# Editing a minibinder against mycothiol acetyltransferase

The target is mycothiol acetyltransferase from Ferrimicrobium.

Target sequence: MPVRHANPGDALGIGTVHVVSWQAAYRGVLAQDYLDSLDPAQRGANWRRYLNGPLPHDESVFVAEVKPNNVLGFASVGQSRDANGVGELRCLYVTPEHWGEGIGRDLMSSSVDALVACGFREATLWVLDSNNRARKFYETSGWAVDQGAKQETIGGITVCEVRYRRTLA

Starting binder sequence: EIIRINPDMTLEKKGDVDYVRVSASALQFVYDFMSDYFGNLDLYDIKQEPRGNNYIVTVKRKQ

A model of the two together, with the target as the first chain:
Amino acid sequence: MPVRHANPGDALGIGTVHVVSWQAAYRGVLAQDYLDSLDPAQRGANWRRYLNGPLPHDESVFVAEVKPNNVLGFASVGQSRDANGVGELRCLYVTPEHWGEGIGRDLMSSSVDALVACGFREATLWVLDSNNRARKFYETSGWAVDQGAKQETIGGITVCEVRYRRTLA
Amino acid sequence: EIIRINPDMTLEKKGDVDYVRVSASALQFVYDFMSDYFGNLDLYDIKQEPRGNNYIVTVKRKQ
């Protein structure tokens, strides 16, 4: 699966994958009316504003696509919001119809390479503790859960996120 | 007046212009906050500028 740096023209595709992935992954976990309220166009517009730059030099967004205007997945990396000098995998989503096709692995490889190129020696990510599919994917990708945990309210529901960590170099 | 949104973001209201200061590590998320706070962002002129390890996002309602 070709993976490349995103540009602002990818924003609607990214927003669409973001929304549909949340709707699929969090059914039964988050409130259904909250999930139904997520708007691909609004999410895409926000991604476009961010991607129009200038971006921080240690941030990258990647897309996986098979042909123009057909974004199947995306990933976002940068500096951790929780710890100085630590990288973060902020987003990694694949459209549900294409789960299990190796797209997530290809996005992960580009994400890790970008974090290494920026000089990070370790990275973290946050995932809902109930998202067993994502947790297994991260564990098979060389990440391990650490002691980080936080509660968040999303769509009126309190959920727990756990932190994973990986050594990069 | 400066309003603290979270550890990574502050909002300063100054006349008819609002300034969002956001850490570089949180820039990706600033537009979600702004959509919630300002509503439809298409009604505003928005400019994103780096400032050291932060960004300043300038927000002014279109005339």

All structures here, and the effect assigned to each edit, are computed predictions rather than measurements.

Design 1. Y31F/L41G scores below the starting sequence, which remains the parent sequence. The binder's helical Y31 lies against target N46, R49 and Y50, and its loop residue L41 also rests on R49. The variant cannot be placed reliably on the target; losing the tyrosine hydroxyl, the leucine side chain or both may be responsible.

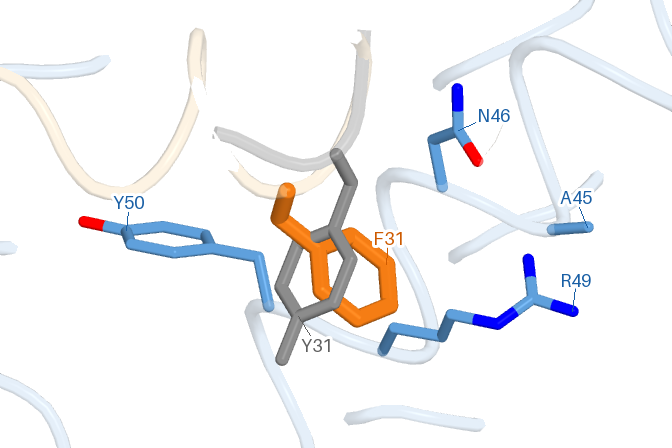
Y31F overlaid on the parent's pose, with the old side chain gray, the new one orange and target A45, N46, R49 and Y50 blue. The close-ups each come from a single predicted structure, whose polar contacts are dashed; the description keeps to bonds found in a majority of the models.

Design 2. Y31Q/D42Q underperforms in silico and is set aside. It removes the binder's aromatic ring at 31 and the charge that lets its loop residue D42 form a salt bridge with target R49. No dependable complex emerges, so either loss could matter.

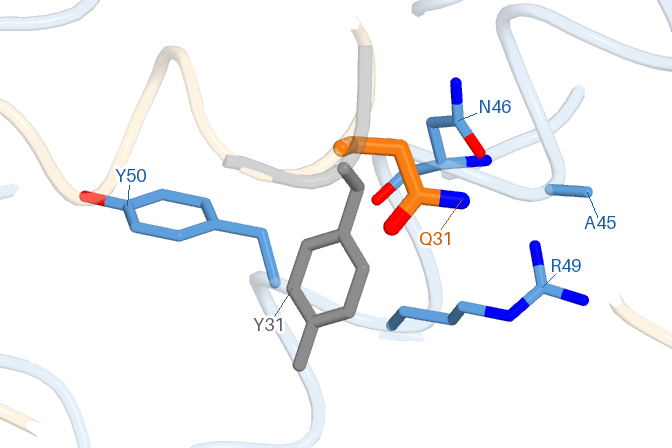
Y31Q overlaid on the parent's pose, beside target A45, N46, R49 and Y50.

Design 3. F29Y is far superior by the score and enters the parent sequence. Both rings at this binder helix position lie against target R81. The added hydroxyl may suit the charged surroundings, but the unchanged contact does not explain so large a gain.

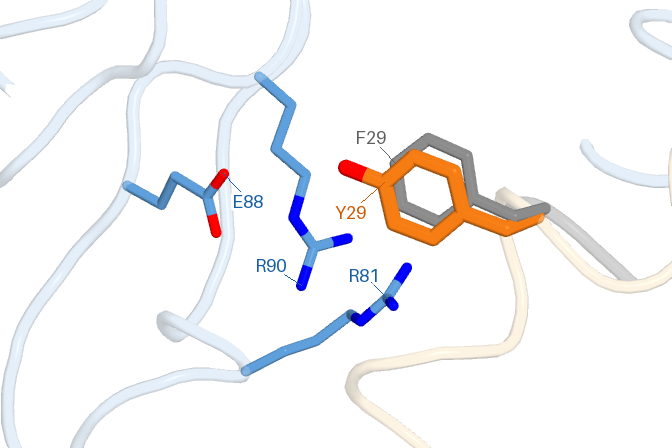
F29Y with target R81, E88 and R90.

Design 4. Y29Q/D32G is predicted to be strongly deleterious, leaves the binding mode uncertain and is dropped. The binder loses the ring that meets target R81. Its D32 only grazes target R43 and N46 in this parent, but a flexible glycine could destabilize the helix.

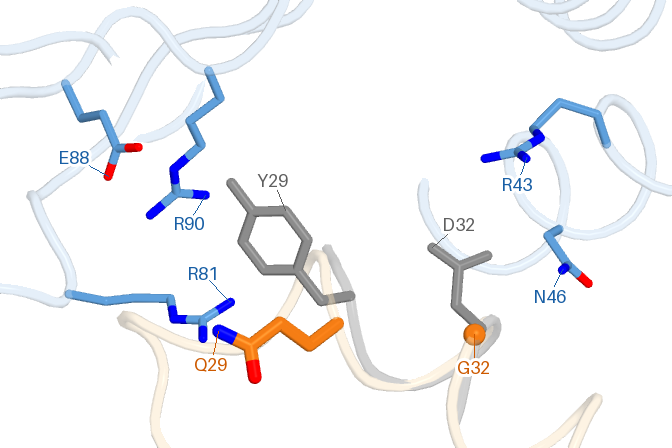
Y29Q/D32G superimposed on the parent, near target R43, N46, R81, E88 and R90.

Design 5. D42Y/Y55L scores far below the parent sequence, which stands. The binder's strand residue Y55 sits against target P54 and P56 and hydrogen-bonds to the backbone of P54 and L55. A leucine side chain cannot make those bonds, nor can tyrosine replace the salt bridge to target R49. Either may explain why no convincing complex is modelled.

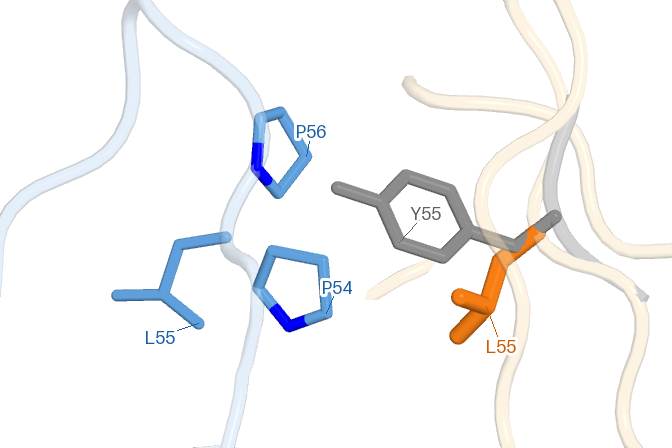
Y55L superimposed on the parent, beside target P54, L55 and P56.

Design 6. D32Q/Q48V is far inferior by the score and is discarded, its docking uncertain. The binder's strand residue Q48 hydrogen-bonds to the target backbone at Y50 and P54, which valine's short, nonpolar side chain cannot do. Removing the negative charge near target R43 may also contribute.

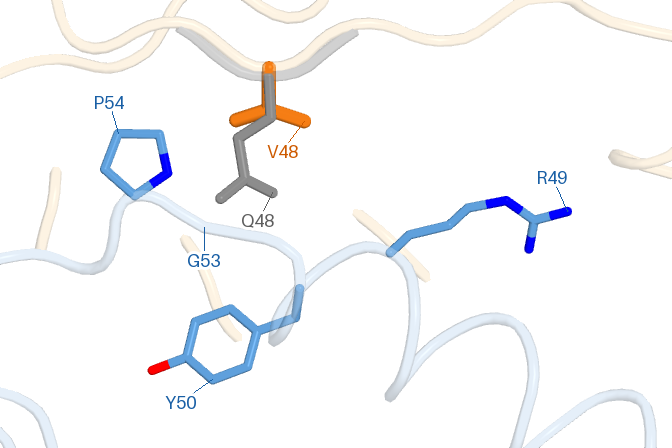
Q48V overlaid on the parent, with target R49, Y50, G53 and P54.

Design 7. L41F underperforms by a wide margin, so leucine stays. This binder loop residue rests on target R49, and a larger, rigid ring may not fit there. Without a trustworthy model of the variant's complex, crowding remains an inference.

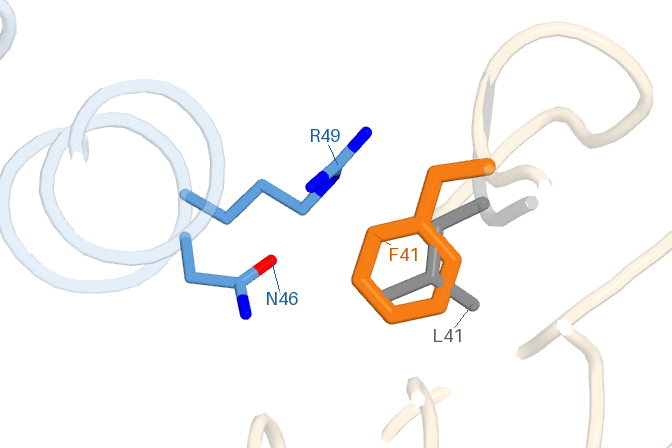
L41F in the parent's pose, beside target N46 and R49.

Design 8. S35G is predicted to be highly deleterious and is not kept. The binder's S35 hydrogen-bonds to target N46 from the helix. Glycine has no hydroxyl and tends to loosen helices, and either effect could explain why the binder no longer docks consistently.

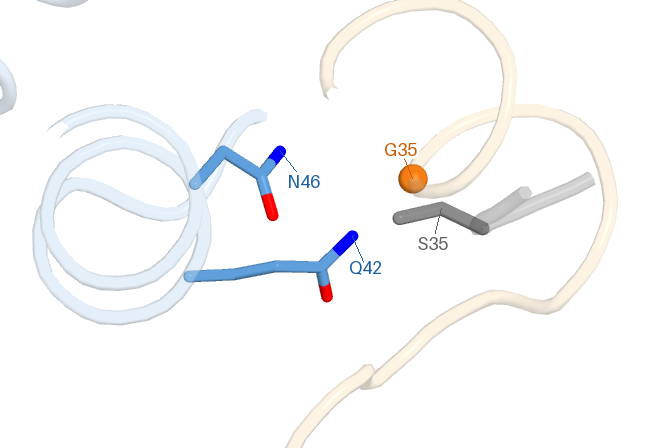
S35G with target Q42 and N46.

Design 9. A26T/L27V scores far below the parent sequence and is dropped. The binder's A26 only brushes target R81, while its L27 nestles against target Y50 and P56. The variant's placement is unresolved. Both new residues are beta-branched, which may strain the helix, and valine has less reach than leucine.

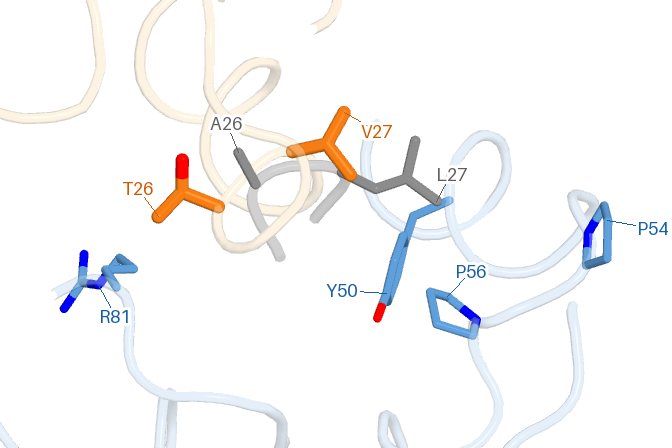
A26T/L27V with target Y50, P54, P56 and R81.

Design 10. P7K/S23K outperforms the parent sequence in silico, and both edits are carried forward. Neither original residue keeps contact with the target. The binder's new K7 hydrogen-bonds from a loop to the backbone of target R81, and its Q48 gains packing against target G53. K23, on a binder strand, still makes no lasting contact. K7 seems the likelier contributor, but neither edit is tested alone.

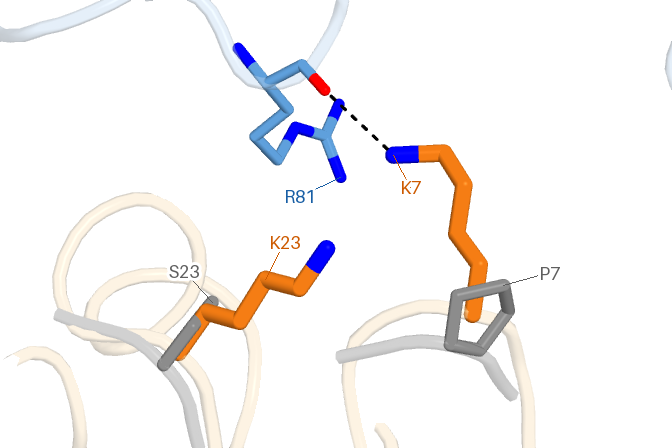
P7K/S23K with target R81.

Design 11. Q48L/Y55F is much inferior by the score and is rejected. Together, binder Q48 and Y55 hydrogen-bond to the target backbone at Y50, G53, P54 and L55. The edits preserve most of the bulk but remove the polar groups, and no reliable complex results, suggesting that packing alone is insufficient here.

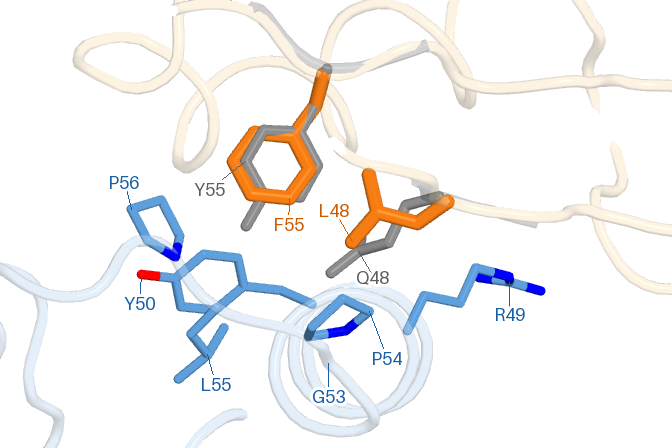
Q48L/Y55F overlaid on the parent, with target R49, Y50 and G53 through P56.

Design 12. L27M/D32Y scores below the parent sequence, which is retained. In the binder helix, M27 keeps contact with target Y50 but loses P56. Binder Y32 trades a salt bridge to target R43 and a hydrogen bond to N46 for packing on both and a hydrogen bond to W47. Binder Y31 and Q48 also lose contacts, suggesting that the pair disturbs the surrounding fit.

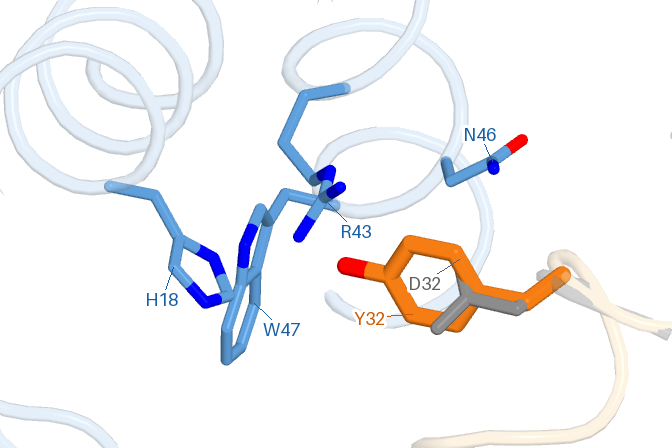
D32Y with target H18, R43, N46 and W47.

Design 13. Q48L/Y55I underperforms heavily and is discarded, with no well-defined binding mode. Neither new binder side chain can hydrogen-bond to the target backbone, and the ring that meets target P54 and P56 is gone too. This again suggests that the target loop favors polar partners.

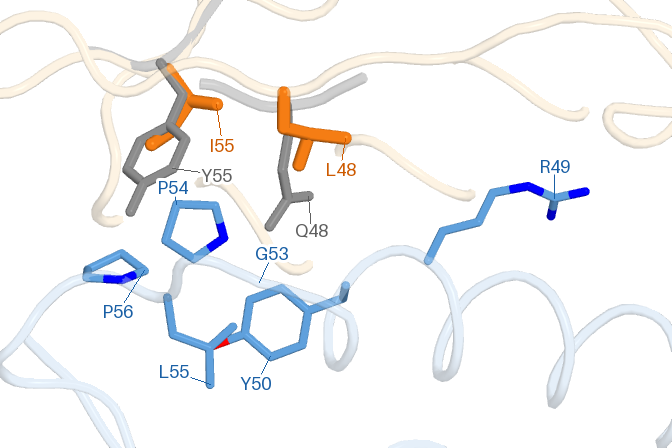
Q48L/Y55I superimposed on the parent, with target R49, Y50 and G53 through P56.

Design 14. Q28M/Q48R is predicted to be beneficial and becomes the parent sequence. In the binder helix, M28 gives up a hydrogen bond to target S76, keeps packing against W47 and Y50, and adds R90. Binder R48 retains the bonds to the target backbone, adds one at R49 and leans on Y50. These gains apparently outweigh the packing lost between binder Y29 and target R90 and between binder P50 and target P54, though neither edit can be credited alone.

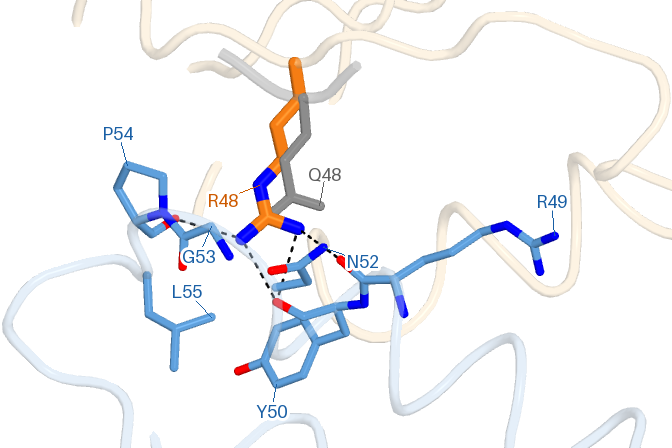
Q48R with target R49, Y50 and N52 through L55.

Design 15. L27F is inferior by the score, so the binder keeps leucine. Both side chains touch target Y50 and P56, and the contacts leave the decline unexplained. Leucine may simply match the shape of this patch better.

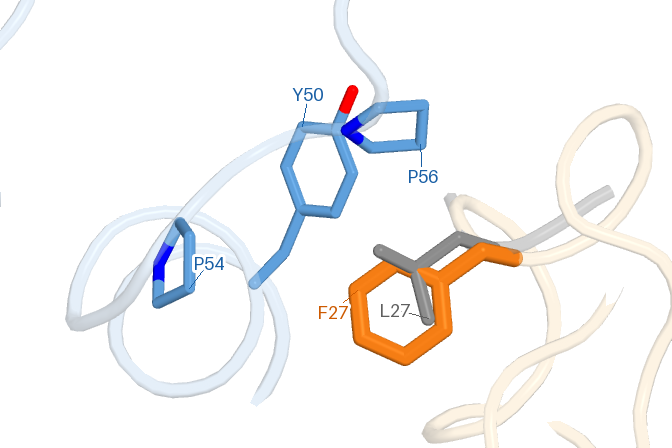
L27F with target Y50, P54 and P56.

Design 16. A26V underperforms in silico and is not adopted. The binder's A26 now rests against target R81, as does the valine replacing it. The extra bulk gains no new partner, and beta-branching may suit the helix less well.

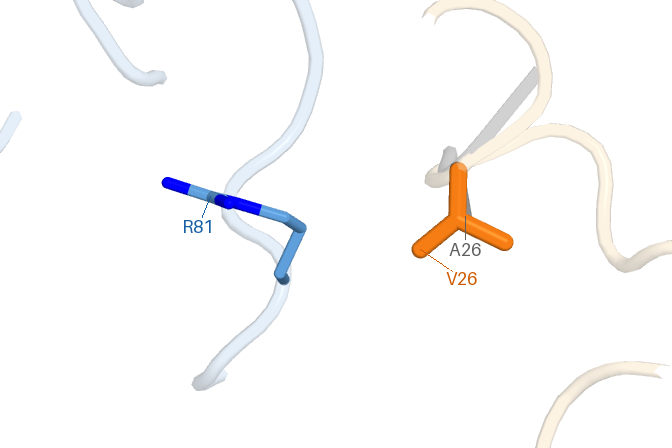
A26V beside target R81.

Design 17. S25V/D42N is predicted to be roughly neutral, and the parent sequence stays. In the binder helix, V25 keeps the packing on target R81 and the backbone hydrogen bond to R90 while adding contact with Q79. Binder N42 replaces the salt bridge to target R49 with a hydrogen bond. Both edits may be tolerated, or their effects may cancel.

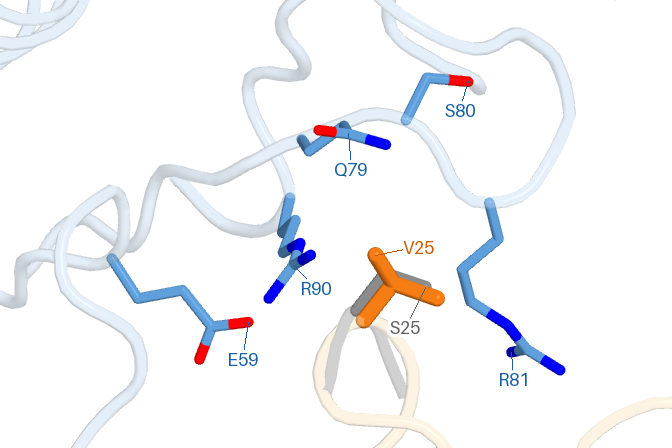
S25V with target E59, Q79, S80, R81 and R90.

Design 18. L41R/R48A scores far below the parent sequence and is rejected. Alanine cannot supply the hydrogen bonds that binder R48 makes to the target backbone, while arginine at binder position 41 would put a positive charge beside target R49. Either could hurt, but the complex is too uncertain to show how.

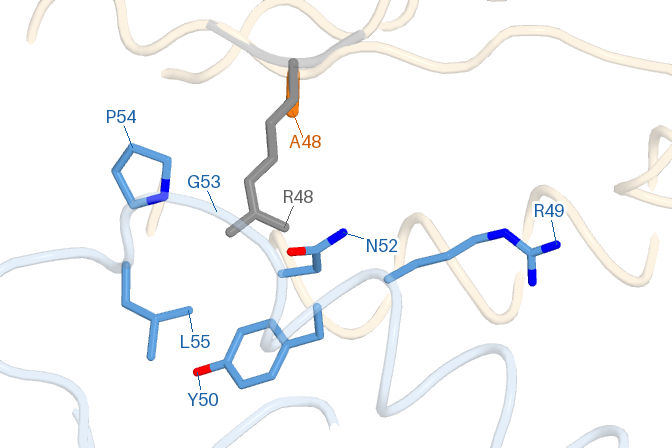
R48A overlaid on the parent, with target R49, Y50 and N52 through L55.

The best overall is design 14, which carries P7K/S23K/Q28M/F29Y/Q48R. It scores far above the start, and its interface is predicted with confidence.

Final binder sequence: EIIRINKDMTLEKKGDVDYVRVKASALMYVYDFMSDYFGNLDLYDIKREPRGNNYIVTVKRKQ

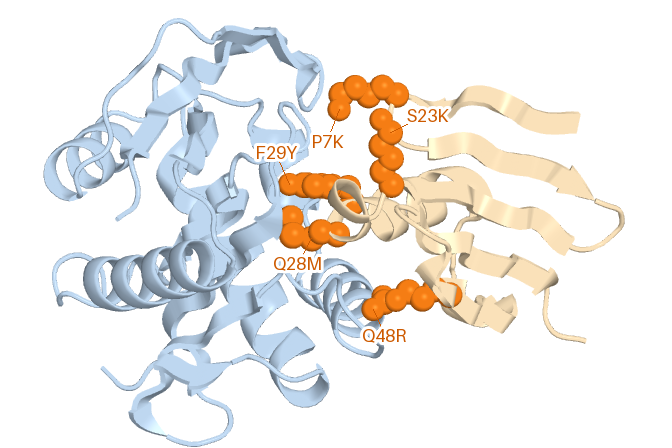
The final complex, with the target pale blue, the binder pale orange and side chains that differ from the start as orange spheres.

The predictions favor a binder helix that combines close packing with polar contacts. Leucine at 27 fits against target Y50 and P56, and tyrosine at 31 covers target N46, R49 and Y50. Beside target R81, binder position 29 does much better with tyrosine than phenylalanine, and 26 prefers alanine to valine. Binder D32 pairs with target R43 and joins binder S35 in hydrogen-bonding to target N46. Methionine at 28, favored together with arginine at 48, meets target W47, Y50 and R90.

Outside the helix, the predictions favor side chains that donate hydrogen bonds to the target backbone: binder R48 and Y55 along the target stretch from R49 to P54, and possibly binder K7 at target R81. Target R49 is well served by leucine at binder position 41 and aspartate at 42, although that charge may be dispensable. The predictions argue against glycine at 35, phenylalanine at 27 or 41, and nonpolar replacements at 48 and 55, though the last are tested only in combinations.